Student: A glutamate sits among the hydrophobic side chains of a helix in my target, the UPF0235 protein DTL42_04185 from Pirellulaceae.

The target sequence is: MNVNVQPHPLGCVLEIKAQPGARKTELRGLQAGSLKVCVTEVAEKGKANKAIVNFLRKTWKLRGSQLEILSGETSSQKKLLIRNVSPEALVELLIASGVTES

The starting binder, a nanobody, is: EVQLVESGGGLVQPGGSLTLSCAASGFISRILITAWYRQAPGKKRELVAGISSSGFTFYADSVKGRFTISRDNAKNSVYLQMNSLRAEDTAVYYCAAYLKLTGRRLNVEVYWGQGTLVTVSS

Here is the predicted structure of the unmutated complex.
Amino acid sequence: MNVNVQPHPLGCVLEIKAQPGARKTELRGLQAGSLKVCVTEVAEKGKANKAIVNFLRKTWKLRGSQLEILSGETSSQKKLLIRNVSPEALVELLIASGVTES
Amino acid sequence: EVQLVESGGGLVQPGGSLTLSCAASGFISRILITAWYRQAPGKKRELVAGISSSGFTFYADSVKGRFTISRDNAKNSVYLQMNSLRAEDTAVYYCAAYLKLTGRRLNVEVYWGQGTLVTVSS
Repeated sequence: MNVNVQPHPLGCVLEIKAQPGARKTELRGLQAGSLKVCVTEVAEKGKANKAIVNFLRKTWKLRGSQLEILSGETSSQKKLLIRNVSPEALVELLIASGVTES
Repeated sequence: EVQLVESGGGLVQPGGSLTLSCAASGFISRILITAWYRQAPGKKRELVAGISSSGFTFYADSVKGRFTISRDNAKNSVYLQMNSLRAEDTAVYYCAAYLKLTGRRLNVEVYWGQGTLVTVSS
């Protein structure tokens, strides 16, 4: 399992690959170290970004202020800051939510 | 670099209990998470429960309240106590260990045991 997670002074940074306009909202595993995140919302006026943040917040039971898109707001490849979560703790959340490379 | 040996499987009646054990050897100091997965015939392998090196535990919804994961660091073993067993719990149960690789960005390698069969039948 190879996931692109970096330490950050406020927590950690996770690389994600967004798929807006998908049939359903779900995690689709890892691709080249990025977490694939599908949302039904379209890539329009930040709708997909809000859906991604909200979905991950609920899935990992985090507070709303803990998640922030640091880069890639208009790109499918994004970097997500996760406050108060260490890189190791993030791996625990990934495994608990059923994310594997196999 | 890590070997896992599961034990404790067998035949049990519905409502019964079993305890599975996963004994780890090798470079066990790098284990971040030890988890139990199960695979029923014709189905995908699914997460059952996990325990982190810090003691954080997590469970699949289908087993919450019935299964308990624990660890004995002195014996390098992780246990799955399975209570109130049902026919749908019948599967081969696998132990997995997730290891942090040193000297890199966070990269996690997974090691699997051989599996132990649990059959829940009248």

Numbering each chain sequentially, rather than by an antibody scheme, how do they meet?

Tutor: That glutamate is target Glu92, which hydrogen-bonds to binder Ser52 in CDR2. Around it, the binder's three CDR loops cover target Pro87, Glu88, Val91, Ile95 and Ala96. Every structure and binding outcome here comes from computation rather than experiment.

Student: Is binding gained or reduced with histidine in place of the binder's Ser52?

Tutor: Reduced, by prediction, so the starting design remains the incumbent, our best so far. Serine lies against target Glu92, and a ring may be too bulky there. That is an inference, since this design cannot be placed reliably on the target.

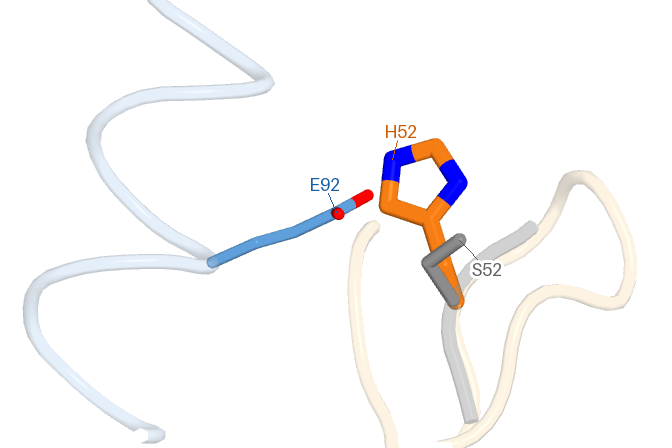
Histidine in place of Ser52 beside target Glu92, with the old side chain gray, the new one orange and the target blue. In every panel, a dashed line is a polar contact in that particular model; the discussion ignores those that don't recur across predictions.

Student: Do threonines in place of Ile33 and Asn107 undermine what the incumbent does well?

Tutor: No, predicted binding keeps pace, and the incumbent stays. In CDR1, Ile33 touches target Val91, Glu92 and Ile95, while threonine reaches only Ile95. Position 107 in CDR3 grazes target Met1 and Asn2 either way. Binder Val108 gains target Met1 and binder Phe56 loses Glu92, so gains may offset losses.

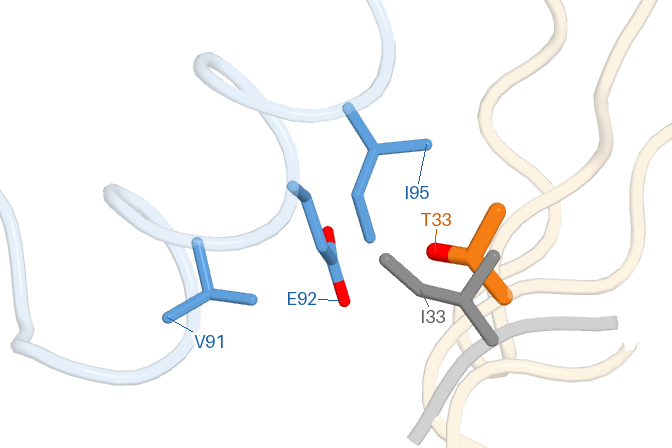
Threonine in place of Ile33, with target Val91, Glu92 and Ile95.

Student: Do valine in place of Ser52 and phenylalanine in place of Tyr98 weaken the interaction?

Tutor: Yes, the modelled interaction weakens, and neither is kept. Valine lacks the hydroxyl that bonds to target Glu92, and phenylalanine removes one from the CDR3 ring resting on target Ile95. With no dependable structure, their effects cannot be separated.

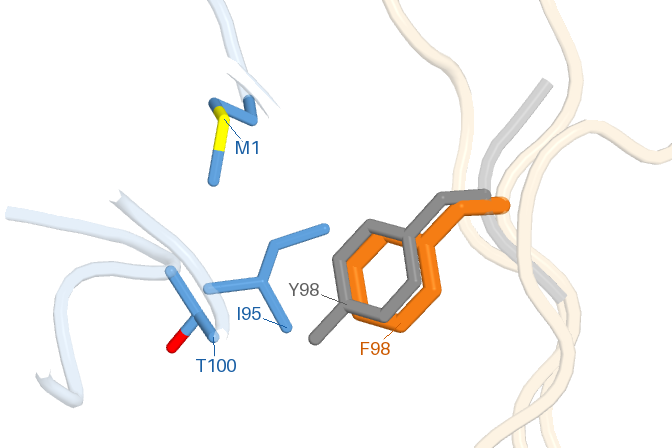
Phenylalanine in place of Tyr98, with target Met1, Ile95 and Thr100.

Student: Were the binder to carry alanine in place of Ser52 and isoleucine in place of Leu106, how would it fare?

Tutor: Likely better, and this becomes the incumbent. Alanine gives up the hydrogen bond but still touches target Glu92. In CDR3, Ile106 keeps leucine's contacts with target Pro87 and Val91, adds Val3 and Val5, and pairs backbones with Val3. Binder Asn107 gains a hydrogen bond to target Asn2, while binder Arg105 loses its salt bridge to target Glu15. Broader hydrophobic packing may help, though neither replacement earns sole credit.

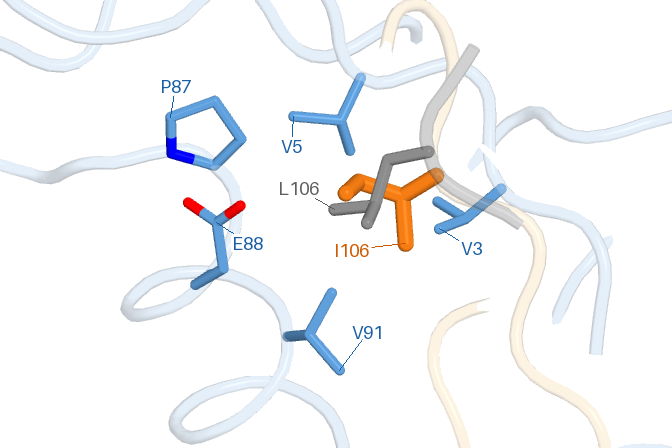
Isoleucine in place of Leu106, with target Val3, Val5, Pro87 and Val91.

Student: Which way does valine in place of Ile33 shift affinity?

Tutor: Upward, by prediction, so valine is carried forward. Both side chains touch target Glu92 and Ile95, and binder Leu32 now reaches Glu92 too. Being one carbon smaller may let valine settle CDR1 more comfortably against the helix.

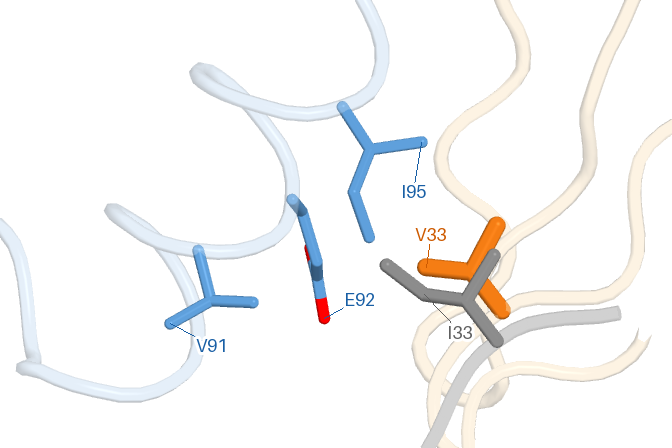
Valine in place of Ile33, with target Val91, Glu92 and Ile95.

Student: What is the expected effect of isoleucine in place of Thr57 and arginine in place of Asn107?

Tutor: They are expected to enhance binding, and both join the incumbent. Arginine rests against target Asn2, which asparagine only brushes in the preceding model. Position 57 in CDR2 has no lasting target contact either way. Longer reach at 107 may help, but an indirect effect from 57 is also possible.

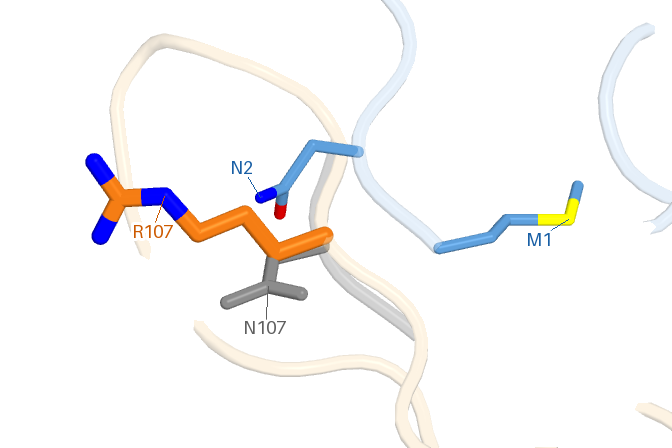
Arginine in place of Asn107, with target Met1 and Asn2.

Student: Is binding gained or reduced with lysine in place of Arg107?

Tutor: Neither; computed binding is about the same, and arginine stays. Both lie against target Asn2, suggesting that either long, positive side chain serves.

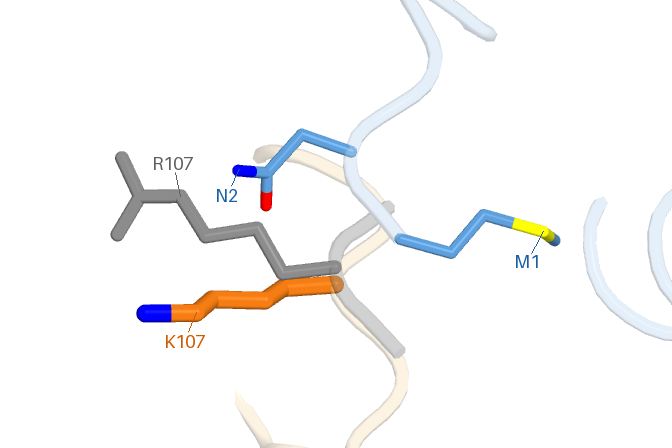
Lysine in place of Arg107, with target Met1 and Asn2.

Student: Do isoleucine in place of Val33 and glutamate in place of Phe58 undermine the incumbent's strengths?

Tutor: Yes, predicted binding falls sharply, and both are dropped. Val33 meets target Ile95, and Phe58 in CDR2 covers target Ile95 and Ala96; the new design has no trustworthy placement. A charge on that nonpolar patch is plausibly costly, but the design also undoes the favorable valine.

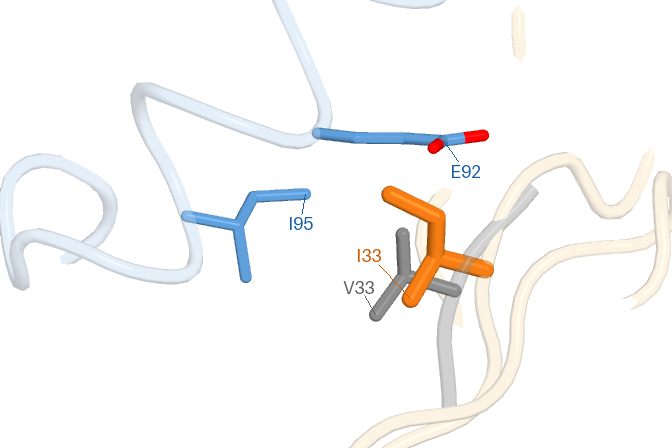
Isoleucine in place of Val33, with target Glu92 and Ile95.

Student: Do valine in place of Ile106 and glutamine in place of Glu109 weaken the interaction?

Tutor: No, the modelled interaction is essentially unaffected, and the incumbent stands. Valine packs less widely, leaving target Val3 and Pro87, but retains the backbone bond to Val3 and contacts with Val5 and Val91. Neither residue at 109 in CDR3 engages the target steadily.

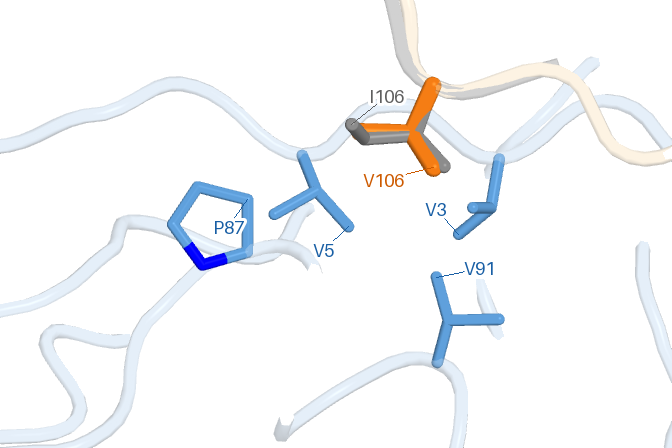
Valine in place of Ile106, with target Val3, Val5, Pro87 and Val91.

Student: How would the binder fare with tyrosine in place of Leu32?

Tutor: Likely worse, so leucine stays in CDR1. Leucine touches target Val91. Tyrosine keeps that contact, adds target Glu88 and Glu92, and hydrogen-bonds to the Glu88 backbone. These added contacts do not explain the decline.

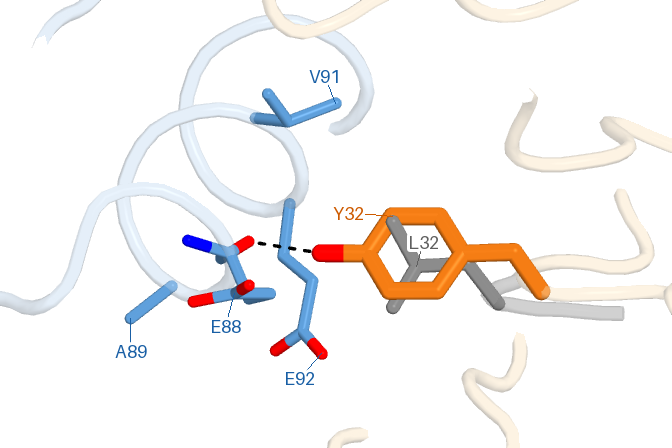
Tyrosine in place of Leu32, with target Glu88, Ala89, Val91 and Glu92.

Student: Where does affinity move with glycine in place of Leu32 and lysine in place of Tyr98?

Tutor: Steeply downward, by prediction, leaving the incumbent in place. No reliable complex emerges. Glycine removes the side chain meeting target Val91, and lysine substitutes a charge for the ring on target Ile95. Either loss of hydrophobic cover could be responsible.

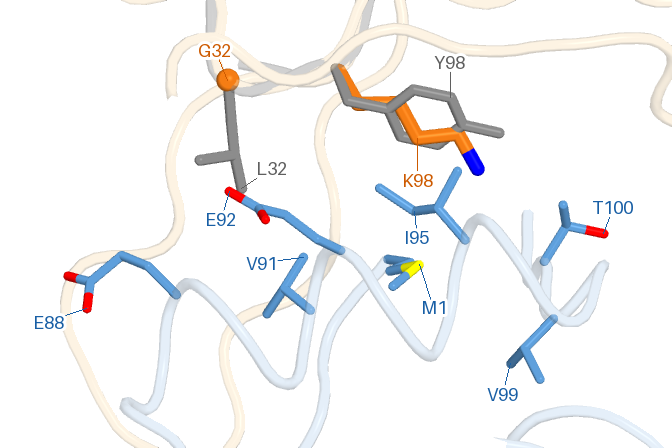
Glycine in place of Leu32 and lysine in place of Tyr98, laid onto the earlier design's pose near target Glu88, Val91, Glu92 and Ile95.

Student: What should I expect from isoleucine in place of Ser54 and leucine in place of Ile106?

Tutor: Stronger predicted binding, making this the incumbent. In CDR2, Ser54 offers target Glu92 a hydrogen bond; isoleucine bonds to it through the backbone and packs against target Ala89, Glu92 and Leu93. Leu106 keeps target Pro87 and Val91 but releases Val3 and Val5.

The binder also shifts. Its Val33 gains target Glu92 and Ala96, and its framework Leu47 moves from target Ala96 to Ser97, while its Leu32 leaves Val91 and its Phe56 leaves Glu92. New packing on the helix may outweigh these losses, though the replacements are not separated.

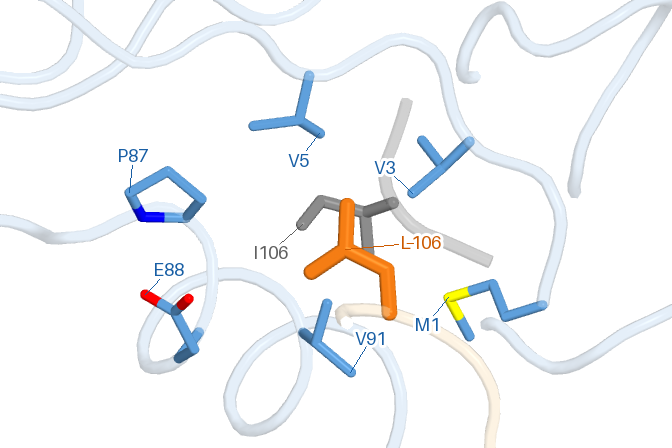
Leucine in place of Ile106, with target Val3, Val5, Pro87 and Val91.

Student: Is binding gained or reduced with leucine in place of Val33 and glutamate in place of Arg105?

Tutor: Greatly reduced in the prediction, so neither is kept. Val33 fits against target Glu92, Ile95 and Ala96, and Arg105 in CDR3 now forms a salt bridge with target Glu88. Leucine might crowd the helix and glutamate might repel Glu88, but there is no dependable structure to show either.

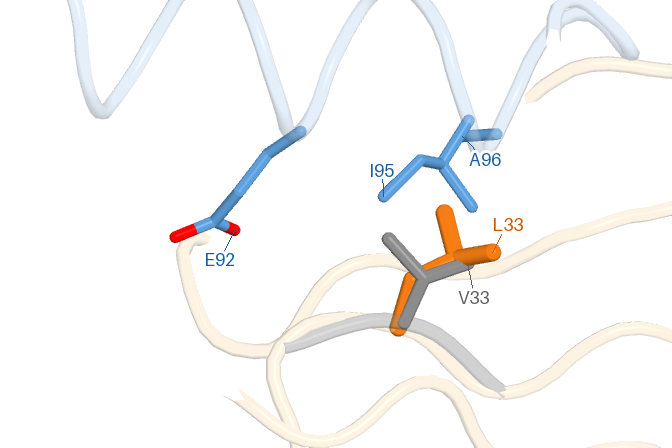
Leucine in place of Val33, laid onto the earlier design's pose with target Glu92, Ile95 and Ala96.

Student: Do serine in place of Ile54 and glycine in place of Phe56 undermine the incumbent?

Tutor: Yes, severely by prediction, and the incumbent holds. Serine hydrogen-bonds to target Glu92 but lacks isoleucine's packing. Phe56 spans target Thr59, Trp60, Lys61, Leu93 and Ala96, whereas glycine holds none steadily. The binder shifts and trades several other contacts, which apparently cannot make up for two missing hydrophobic side chains in CDR2.

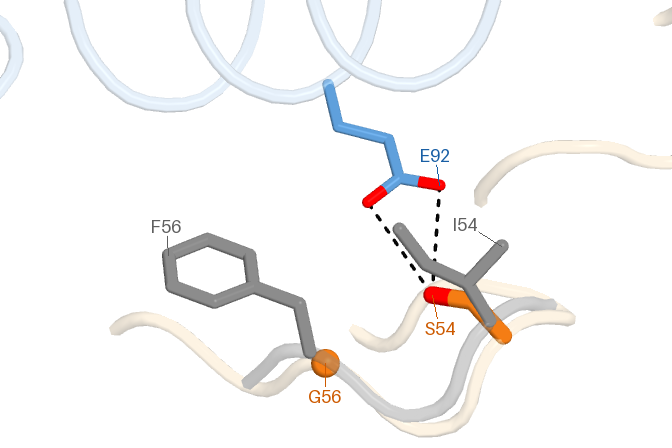
Serine in place of Ile54 and glycine in place of Phe56 near target Glu92, with the old binder laid onto the new pose.

Student: Does histidine in place of Ala52 weaken the interaction?

Tutor: Yes, the modelled interaction weakens greatly, so alanine stays. Alanine sits against target Glu92, while histidine again leaves the binder's placement uncertain. Both histidine designs suggest there is little room here.

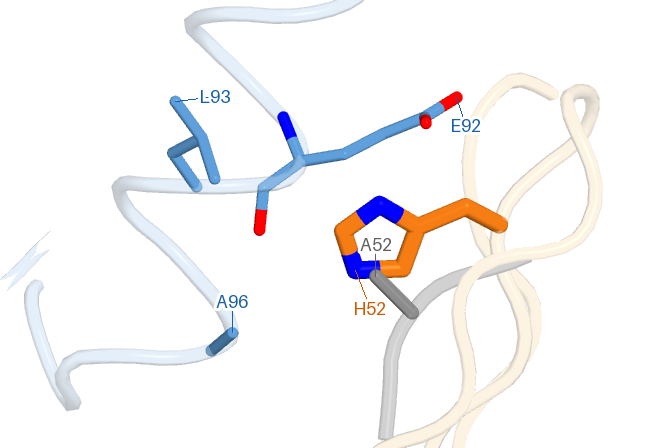
Histidine in place of Ala52, with target Glu92, Leu93 and Ala96.

Student: How would the binder fare with aspartate in place of Gly50 and methionine in place of Leu106?

Tutor: Likely far worse, and neither carries forward. Gly50 in CDR2 skims target Ala96, so aspartate may force a charge into a tight space. Methionine could instead disturb leucine's fit on target Pro87 and Val91. Without a credible complex, the cause stays open.

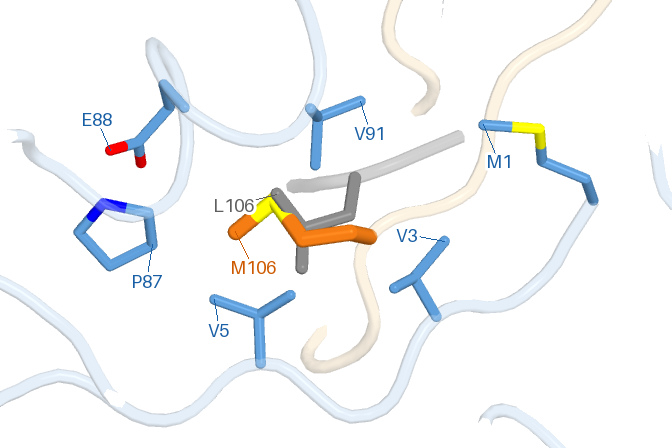
Methionine in place of Leu106, with target Val3, Val5, Pro87 and Val91.

Student: Which way does affinity shift with arginine in place of Leu32 and tyrosine in place of Leu106?

Tutor: Neither way; predicted affinity is about level, and the incumbent remains. Arginine touches target Glu92 as leucine does. Tyrosine keeps target Pro87 and Val91 and adds Glu88, while binder Phe58 loses target Thr59. The main contacts survive, which may explain the tie.

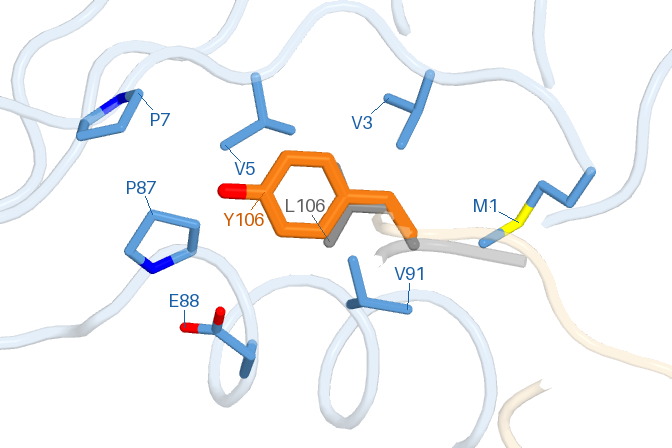
Tyrosine in place of Leu106, with target Pro87, Glu88 and Val91.

Student: Which design is best overall?

Tutor: The one carrying Val33, Ala52, Ile54, Ile57 and Arg107, with position 106 back at leucine. It is predicted to bind far better than the start, with a confidently modelled interface.

Its sequence is: EVQLVESGGGLVQPGGSLTLSCAASGFISRILVTAWYRQAPGKKRELVAGIASIGFIFYADSVKGRFTISRDNAKNSVYLQMNSLRAEDTAVYYCAAYLKLTGRRLRVEVYWGQGTLVTVSS

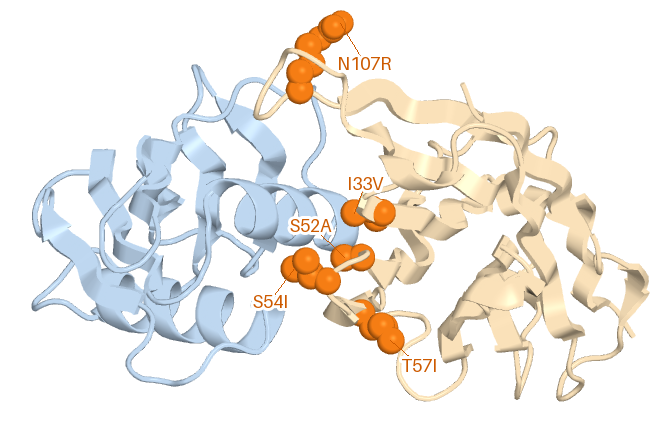
The whole final complex, with the target pale blue, the binder pale orange and side chains that differ from the start as orange spheres.

Student: What does this target want from a binder?

Tutor: The predictions favor hydrophobic cover along the target helix, with hydrogen bonds to its Glu92, supplied here by binder Ser53 and the Ile54 backbone. In CDR2, they favor a small residue at 52 and, judging from paired replacements, isoleucine at 54 and phenylalanines at 56 and 58. In the final model, the backbone of binder Ile57 also bonds to target Lys61.

In the other loops, valine is preferred to isoleucine at 33, Tyr98 covers target Ile95, and Arg105 pairs with target Glu88. Binder position 106 accepts several hydrophobic shapes against target Val91, and 107 takes arginine or lysine.

The clearest things to avoid in the binder are histidine at 52 and tyrosine at 32. Less certainly, because each comes with another replacement, the predictions disfavor acidic residues at 50, 58 and 105, lysine at 98, and glycine at 32 or 56.